# Mutations in an antibody Fv directed at ZapA

Target, the cell division protein ZapA from Bacillota: MNFPDMVQGENGLLIELRCNNTFNEQLFADITDYLNKHLSEWKTNGSIPVADAVSIFNLIDDLAGGNRFLSEKTALRVEDAALEIQDIISELEP

Starting Fv: VH: EVQLVESGGGLVQPGGSLKLSCAASGFTFSKYLMNWVRQAPGKGLEWVARIGPKLFNYDTYYADSVKDRFTISRDDSKNTAYLQMNNLKTEDTAVYYCARLNKGDGGSIDYWGQGTLVTVSS VL: QTVVTQEPSLTVSPGGTVTLTCGSSTGESVEDLFYNWVQQKPGQAPRGLIGSTSNRLSGTPARFSGSLLGGKAALTLSGVQPEDEAEYYCLLLLVGSGVFGGGTKLTVL

Predicted complex (target, then binder):
């Protein structure tokens, strides 16, 4: 499964969350692994592939984007996930 | 070293106002959630308010006992959180602590300031 | 309104083992909730001991452990020292709030 599909594909993290109120820990781990493998290269090159940039934006926007009818456990997990992604991508800051 | 230093406490009459400050250092303040917690003399701890980072659009939450009277805010350029307290009541008399919410696994309140005393008395 | 309940006081001998408990009225399974444990010695500011139910925070001695026990959060002190005499607060973290228990006064004889 490629990175855009992991994030927002039919069986991706955001679709599982929106449709099934389920936070998929394996997909999130695969997503963070992908980010960690590529961030140094992106920072050095000064560029990100368009598909990856769009997927990162959609990931952050959805995870941080506010009120949903989620269980307390899932809502707390989503809040943690948003903060984890922010921490990872902070490597791109000057 | 993480440090949180509260200030702005004092003596105020019922119906009055105070603004508390929490100066933070030793960590990237803009990425953390911040809390105010209070302790009335001889009593236990009571959570008062929380403010999120920019990522969460600085969302705020309040205990019912202070809702509509207290406003939590932050200035990330100054590494400072604030608690504006209006229409103060005698039951608001307490030591007010700021505390950092560390992310991960549902959250941890890991660092506390020394507290600042607010006394509401006529 | 969520209520968090702790033993008001407990006593333990130096070197002994004691377990403090923390129950909540949320109706959620205890596995789906997140608890903090906070220590406060007389005249001092509170200090975080345990976050995320079982995560020992920086500077917390290894004799402190957090767990789930019998539908409650638990703080276990093994090999208690005289300096552990303090008040211990349980904090339940929710998305939009936090709820402290009433605190447990631990006396070390």
């Amino acid at each position: 499964m490629n990175f855009p599909d992991m994030v927002q594909g039919e069986n991706g993290l955001l679709i599982e969350l929106r449709c099934n109120n389920t936070f998929n820990e394996q997909l999130f781990a695969d997503i963070t692994d992908y980010l960690n493998k590529h961030l140094s290269e992106w920072k050095t090159n000064g560029s990100i592939p368009v598909a990856d940039a769009v997927s990162i934006f959609n990931l952050i926007d959805d995870l941080a984007g506010g009120n949903r009818f989620l269980s307390e456990k899932t809502a707390l997990r989503v809040e943690d996930a948003a903060l984890e992604i922010q921490d990872i991508i902070s490597e791109l800051e000057p | 070293e993480v440090q949180l230093v509260e200030s702005g406490g004092g003596l105020v009459q019922p119906g009055g106002s105070l603004k508390l400050s929490c100066a933070a250092s030793g960590f990237t303040f803009s990425k953390y959630l911040m809390n105010w917690v209070r302790q009335a003399p001889g009593k236990g701890l009571e959570w008062v308010a929380r403010i999120g980072p920019k990522l969460f659009n600085y969302d705020t939450y309040y205990a019912d006992s202070v809702k509509d009277r207290f406003t939590i805010s932050r200035d990330d350029s100054k590494n400072t959180a604030y608690l504006q307290m209006n229409n103060l009541k005698t039951e608001d008399t307490a030591v007010y602590y700021c505390a950092r919410l560390n992310k991960g696994d549902g959250g941890s309140i890991d660092y506390w300031g020394q507290g600042t005393l607010v006394t509401v008395s006529s | 309104q969520t209520v968090v309940t702790q033993e008001p006081s407990l006593t333990v001998s130096p070197g002994g083992t004691v377990t403090l408990t923390c129950g909540s009225s949320t109706g959620e399974s205890v596995e789906d909730l997140f608890y903090n444990w906070v220590q406060q010695k007389p005249g001092q500011a509170p200090r975080g001991l345990i976050g995320s139910t079982s995560n020992r925070l920086s500077g917390t001695p290894a004799r402190f452990s957090g767990s789930l026990l019998g539908g409650k959060a638990a703080l276990t002190l093994s090999g208690v020292q005289p300096e552990d005499e303090a008040e211990y607060y349980c904090l339940l973290l929710l998305v939009g709030s936090g709820v402290f228990g009433g605190g447990t006064k631990l006396t070390v004889l």

The site was largely helical. It ran from Ser71 to Asp87, where Ala75, Leu76, Ala82 and Leu83 lay among the charged Glu72, Lys73, Glu79, Asp80 and Asp87, and it also took in nearby Ile60, Ala64 and Asn67. Binder residues are marked HC (heavy chain) or LC (light chain), and unmarked residues belong to ZapA. Numbering is sequential along each chain and follows no antibody scheme.

Each design was made from the best one so far, called the parent. All structures and outcomes were computed, and none was tested experimentally.

## 1. LC Leu93→Met

LC Leu93, in CDR-L3, only grazed Leu76. Given methionine here, binding was expected to improve, and this design became the parent. LC Met93 also touched Leu76 only lightly, so the contacts did not explain the gain.

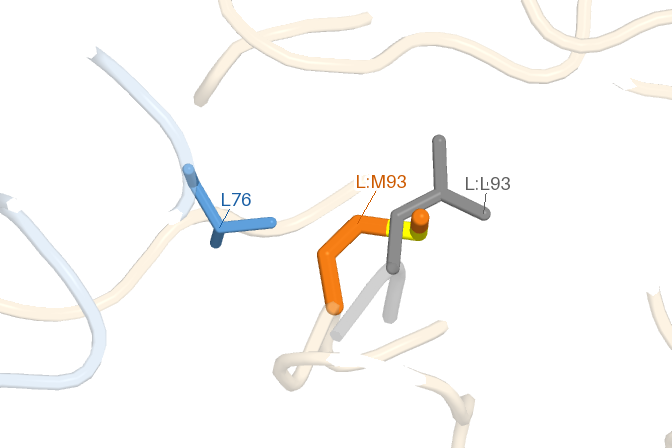
LC Leu93→Met near Leu76, with the old side chain in gray, the new one in orange and the target in blue. These views use one predicted model apiece and draw its polar contacts as dashes; a bond that most other predictions lack is treated as absent in the text.

## 2. HC Phe56→Leu and HC Lys103→Val

HC Phe56, in CDR-H2, lay against Ala64, Glu79, Ala82 and Leu83, and HC Lys103, in CDR-H3, rested on Leu83. The pair was notable for greatly impairing predicted binding, and the parent was retained. The Fv could no longer be placed reliably on the target. Smaller side chains may have left the surface around Leu83 poorly covered, but the two effects could not be separated.

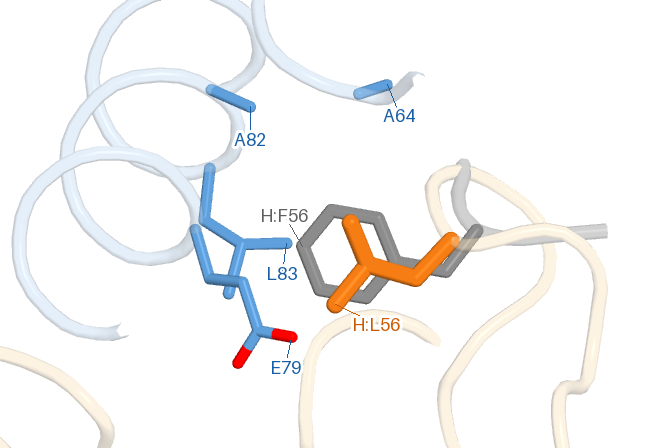
HC Phe56→Leu with Ala64, Glu79, Ala82 and Leu83.

## 3. HC Gly52→Lys

HC Gly52, in CDR-H2, had no consistent contact with ZapA. Lysine represented a predicted gain for binding and was carried forward. HC Lys52 formed a salt bridge with Glu79, replacing the one from HC Arg50. In CDR-L1, LC Asp32 lost its packing and salt bridge with Lys73, but the backbones of LC Glu31 and LC Asp32 gained hydrogen bonds to that residue, and LC Leu33 met Glu72. A side chain able to reach Glu79 probably helped, possibly along with the light-chain adjustment.

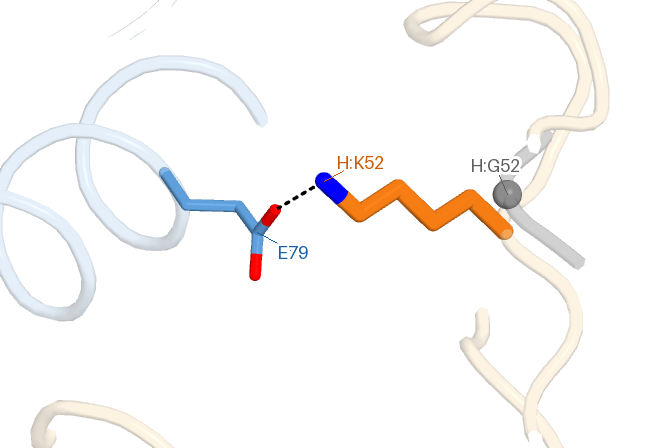
HC Gly52→Lys with Glu79.

## 4. HC Gly104→Lys

HC Gly104, in CDR-H3, made marginal contact with Asp80. Assessed against the target, the variant showed a loss in predicted affinity and was set aside. The new lysine scarcely engaged Asp80 despite its opposite charge. HC Lys103 switched its salt bridge from Asp87 to Glu79, and LC Glu31 and LC Leu33 lost their contacts. Glycine may have allowed a loop shape that a long side chain disturbed.

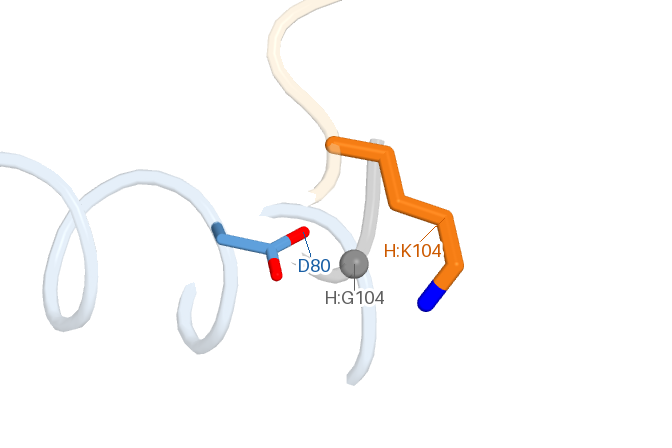
HC Gly104→Lys with Asp80.

## 5. HC Leu55→Asp and LC Val95→Tyr

HC Leu55, in CDR-H2, contacted Ala64, Ala82, Leu83 and Gln86. LC Val95, in CDR-L3, lay against Ala75 and Leu76 and hydrogen-bonded to Glu72 through its backbone. Once both mutations were made, the modelled interaction was severely undermined, and neither was kept. No dependable binding geometry emerged. A carboxylate on a largely nonpolar patch was a plausible cause, although the bulky tyrosine could also have contributed.

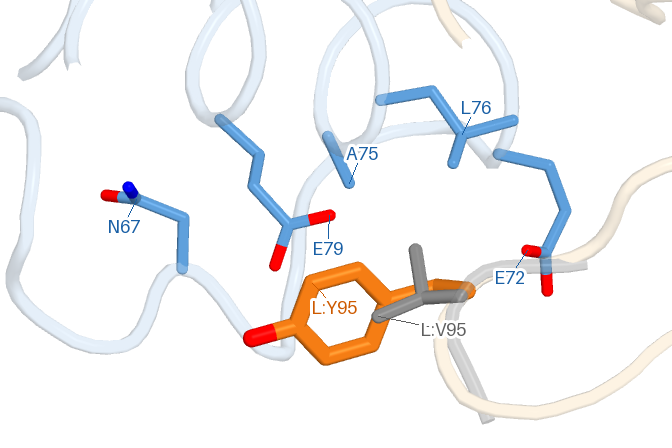
LC Val95→Tyr with Asn67, Glu72, Ala75, Leu76 and Glu79.

## 6. HC Pro53→Tyr

HC Pro53, in CDR-H2, brushed Leu83. With tyrosine in its place, binding was expected to diminish, and the parent stood. HC Tyr53 only skimmed Leu83 and Gln86. The backbone hydrogen bond of HC Asp105 moved from Asp80 to Glu79, bringing like charges together, and the CDR-L1 backbone bonds to Lys73 were lost. The rigid proline may have helped to set how the Fv sat on the target.

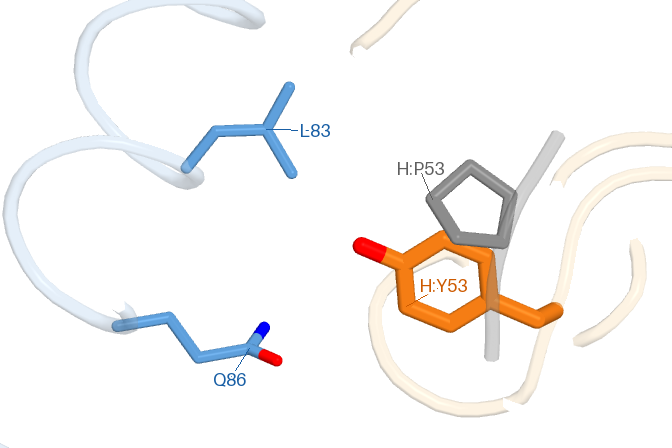
HC Pro53→Tyr with Leu83 and Gln86.

## 7. HC Lys103→Pro

In this parent, HC Lys103 rested on Leu83 and formed a salt bridge with Asp87. Proline was of interest because it impaired predicted binding, and it was not adopted. Contact with Leu83 survived, but the salt bridge disappeared, as did contacts from LC Glu31, LC Leu33 and LC Met93. Proline restricts the backbone and lacks an amide hydrogen, so an altered loop may have mattered more than the missing charge.

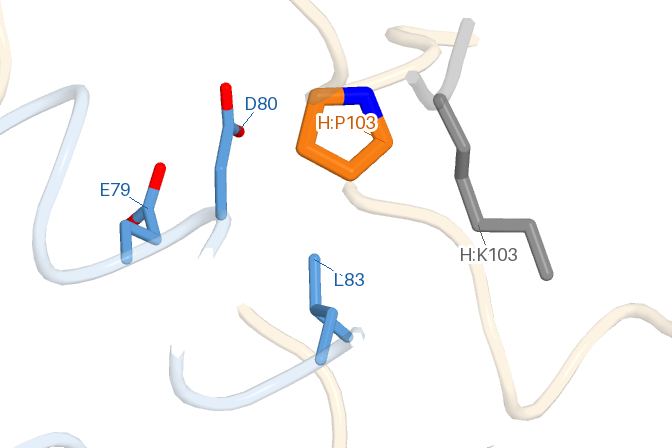
HC Lys103→Pro with Glu79, Asp80 and Leu83, the parent superposed on the new pose.

## 8. HC Lys52→Tyr

HC Lys52 was paired with Glu79 in a salt bridge. Tyrosine appeared essentially neutral for predicted binding, so lysine stayed. HC Tyr52 lay against Glu79 and hydrogen-bonded to it, while some light-chain contacts rearranged. The position apparently benefited from a side chain that engaged Glu79, with or without a positive charge.

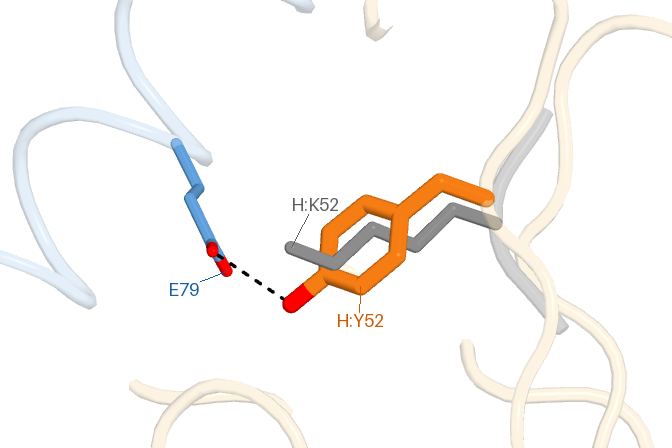
HC Lys52→Tyr with Glu79.

## 9. HC Leu55→Thr and HC Phe56→Tyr

Both residues covered Ala64, Ala82 and Leu83, with HC Leu55 also reaching Gln86 and HC Phe56 reaching Glu79. Evaluated against ZapA, the variant showed a large loss in computed affinity and was discarded. HC Thr55 retained only Leu83, which HC Lys103 no longer packed against. HC Tyr56 kept the ring's contacts and added hydrogen bonds to the backbones of Leu63 and Glu79. Reduced nonpolar coverage and the cost of burying a hydroxyl could each have contributed.

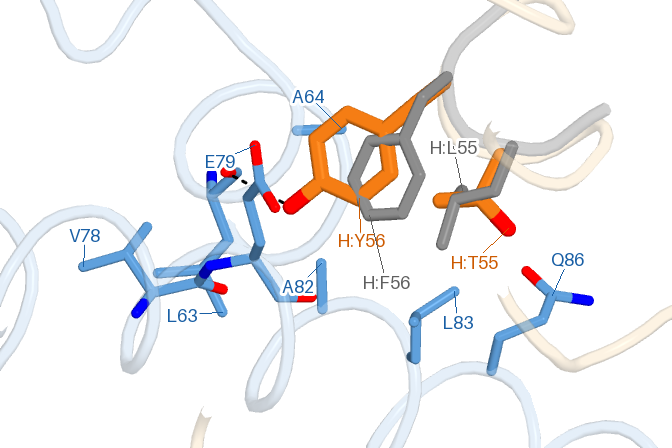
HC Leu55→Thr and HC Phe56→Tyr with Leu63, Ala64, Val78, Glu79, Ala82, Leu83 and Gln86.

## 10. HC Phe56→Asn

The ring of HC Phe56 sat among Ala64, Glu79, Ala82 and Leu83. Once it was replaced by asparagine, the predicted interaction was greatly weakened, and the parent was kept. HC Asn56 made only glancing contact with Ala64 and Leu83. This single mutation suggested that the patch needed a large hydrophobic surface, which a short amide could not supply.

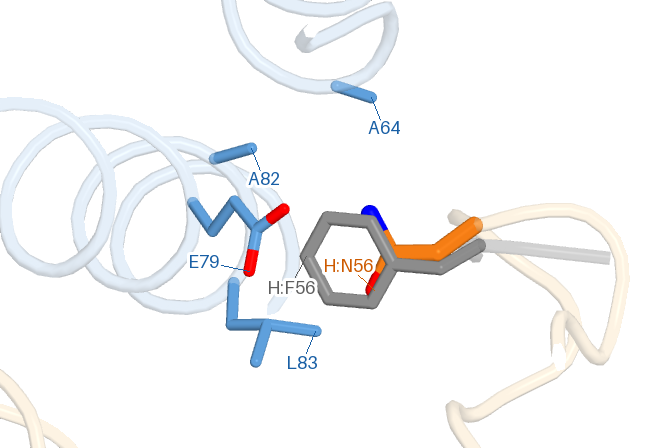
HC Phe56→Asn with Ala64, Glu79, Ala82 and Leu83.

## 11. HC Asp105→His

HC Asp105, in CDR-H3, hydrogen-bonded to Asp80 through its backbone. Given histidine, binding was expected to be about the same, and the parent remained. HC His105 instead leaned on Arg77 and hydrogen-bonded to it, while LC Asp32 lost its backbone bond to Lys73 and LC Leu33 left Glu72. The gains and losses may have cancelled.

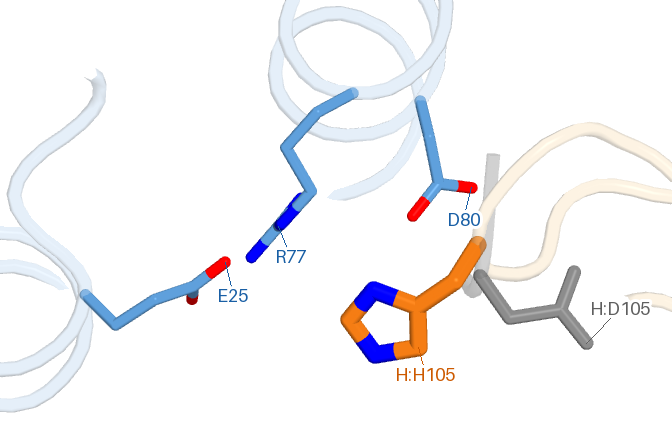
HC Asp105→His with Glu25, Arg77 and Asp80.

## 12. LC Val95→Arg

LC Val95 touched Ala75 and Leu76, and its backbone bonded to Glu72. Arginine was noteworthy for leaving predicted binding about level, and it was not carried forward. LC Arg95 kept the backbone bond and the Ala75 contact, and it added packing and a salt bridge with Glu72 and a hydrogen bond to the Leu70 backbone. Neither it nor LC Met93 packed against Leu76, so polar gains may have been offset by lost hydrophobic contact.

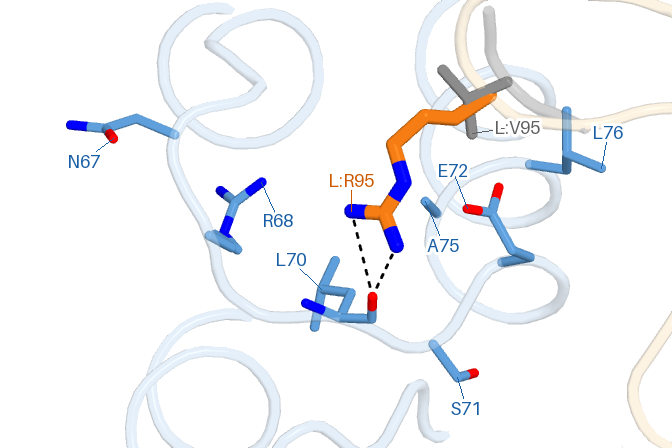
LC Val95→Arg with nearby residues including Leu70, Glu72, Ala75 and Leu76.

## 13. HC Leu55→Asn

HC Leu55 spanned Ala64, Ala82, Leu83 and Gln86. Asparagine amounted to a large predicted loss for binding and was rejected. HC Asn55 held only Gln86, giving up the nonpolar partners. Because the two side chains have similar branching, the loss pointed to hydrophobic character as the requirement here.

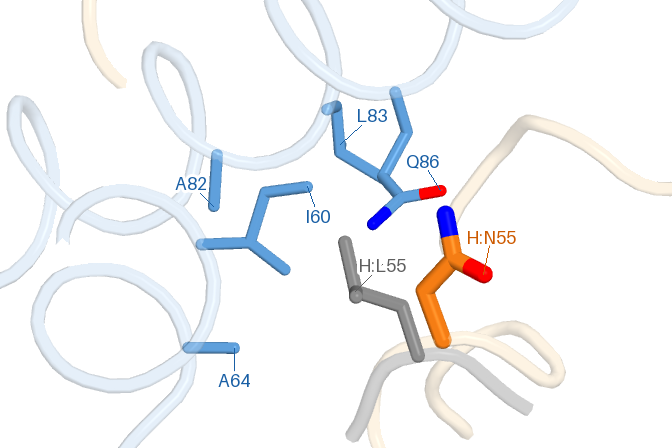
HC Leu55→Asn with Ile60, Ala64, Ala82, Leu83 and Gln86.

## 14. HC Leu33→Phe and HC Phe56→Tyr

HC Leu33, in CDR-H1, lightly touched Glu79 and Leu83, while HC Phe56 pressed against both, as well as Ala64 and Ala82. Modelled with the target, this variant showed lower predicted affinity and was dropped. HC Phe33 made fuller contact with Glu79 and Leu83. HC Tyr56 bonded to the Glu79 backbone but lost Ala82, and HC Lys103 came away from Leu83. The larger side chains may have crowded the patch, although neither was tested alone.

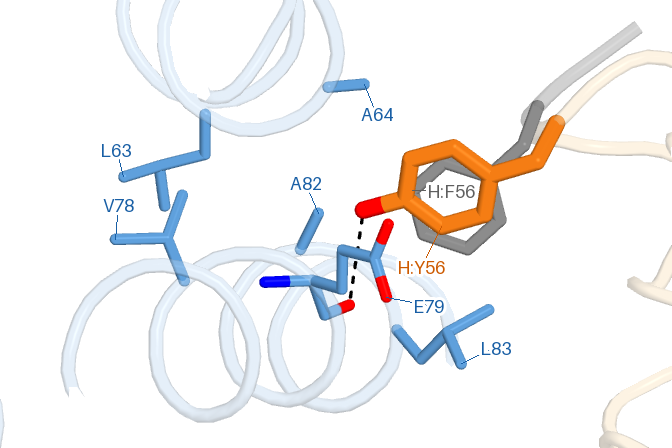
HC Phe56→Tyr with Leu63, Ala64, Val78, Glu79, Ala82 and Leu83.

## 15. LC Phe34→Val and LC Gly96→Thr

LC Phe34, in CDR-L1, lay against Lys73 and Leu76, whereas LC Gly96, in CDR-L3, had no persistent target contact. Once both were mutated, the predicted interaction was strengthened, and this design became the parent. LC Val34 kept the same partners, and LC Thr96 made no lasting contact. LC Asp32 gained contact with Ser71, and LC Glu31 lost its bond to Lys73. The light-chain loops may have settled more favorably, but the contacts gave no clear explanation, and neither mutation could be credited alone.

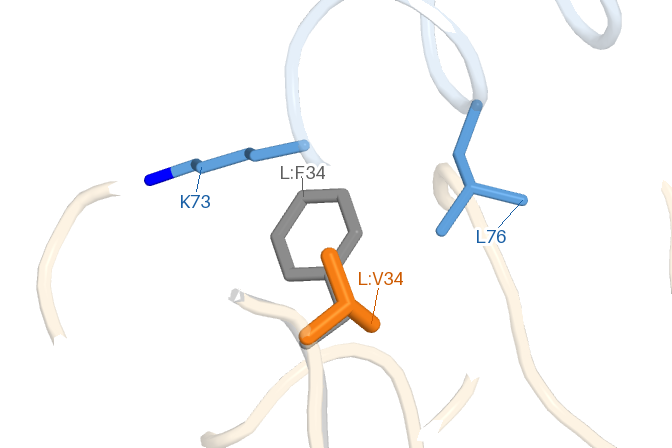
LC Phe34→Val with Lys73 and Leu76.

## 16. HC Lys103→Leu and LC Ser54→Thr

HC Lys103 still contacted Leu83 and paired with Asp87, and LC Ser54, in CDR-L2, had no stable target contact. Given both mutations, binding was expected to be largely unaltered, and the parent was retained. HC Leu103 lay against Glu79 and Asp80, and LC Thr54 remained unengaged. HC Asp105 lost its bond to Asp80 and LC Met93 its packing with Leu76, while LC Val95 gained packing with Glu72. The Asp87 salt bridge thus seemed dispensable when other contacts replaced it.

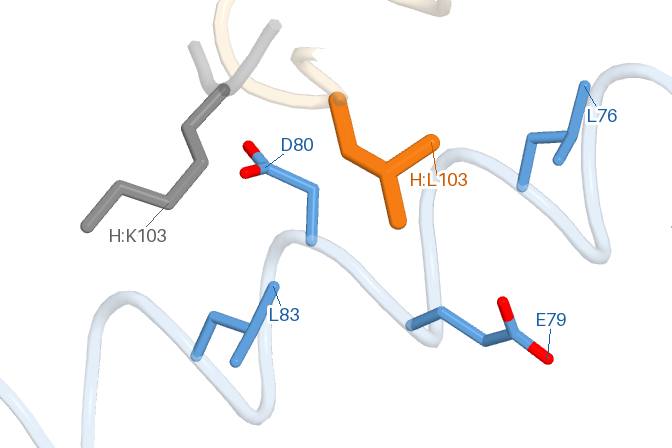
HC Lys103→Leu with Leu76, Glu79, Asp80 and Leu83, the parent superposed on the new pose.

## 17. HC Asn102→Leu

HC Asn102, in CDR-H3, only just reached Asp80. Leucine was of little consequence for predicted binding and was not kept. Its contact with Asp80 was equally slight, suggesting that this side chain contributed little to the interface.

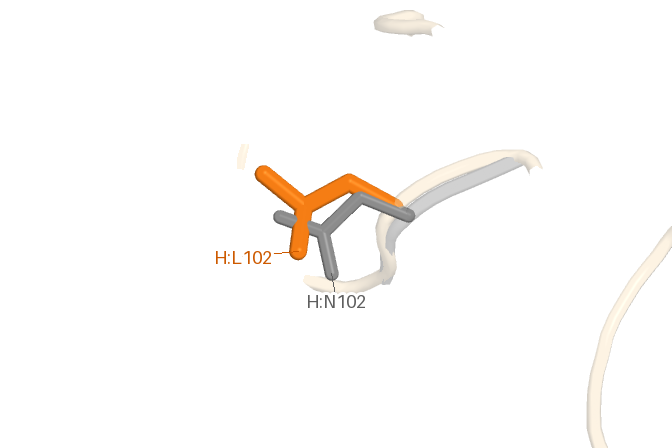
HC Asn102→Leu, with no target residue near enough to be drawn.

## The final design and what the predictions favored

Design 15 was the best overall, carrying HC Gly52→Lys, LC Phe34→Val, LC Leu93→Met and LC Gly96→Thr. It was predicted to bind far better than the starting Fv, and its interface was modelled with confidence.

Final Fv: VH: EVQLVESGGGLVQPGGSLKLSCAASGFTFSKYLMNWVRQAPGKGLEWVARIKPKLFNYDTYYADSVKDRFTISRDDSKNTAYLQMNNLKTEDTAVYYCARLNKGDGGSIDYWGQGTLVTVSS VL: QTVVTQEPSLTVSPGGTVTLTCGSSTGESVEDLVYNWVQQKPGQAPRGLIGSTSNRLSGTPARFSGSLLGGKAALTLSGVQPEDEAEYYCLLMLVTSGVFGGGTKLTVL

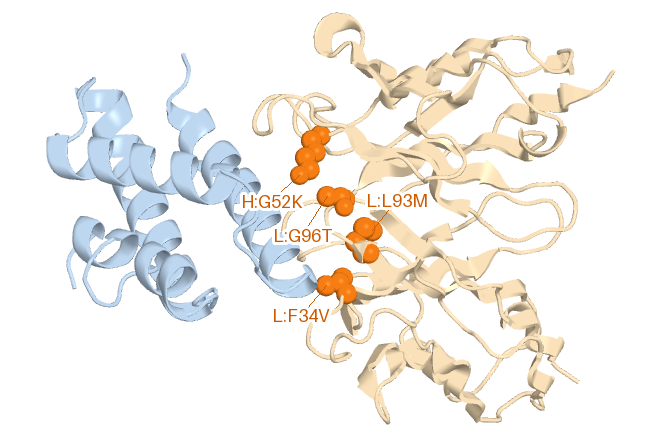
The final complex, with ZapA in pale blue, the Fv in pale orange and side chains that differ from the start as orange spheres.

Above all, the predictions favored hydrophobic coverage of Ala64, Ala82 and Leu83 by the aliphatic HC Leu55 and the aromatic HC Phe56. Beside this patch, they favored a long side chain at HC 52 that could bond to Glu79, either lysine or tyrosine. CDR-H3 held Asp80 through the backbones of HC Gly104, HC Asp105 and HC Gly106, and it tolerated leucine at HC 102 or HC 103 and histidine at HC 105. On the light chain, the preferred design placed the nonpolar LC Val34, LC Met93 and LC Val95 around Leu76, with backbone hydrogen bonds to Glu72 and Lys73, although arginine served about as well at LC 95.

The predictions argued most strongly against small polar residues at HC 55 or HC 56, and every design that altered either position fared worse. They also disfavored mutations likely to reshape the heavy-chain loops, namely HC Pro53→Tyr, HC Lys103→Pro and HC Gly104→Lys. Added hydrogen bonds or salt bridges did not by themselves ensure better predicted binding, particularly where nonpolar contact was given up.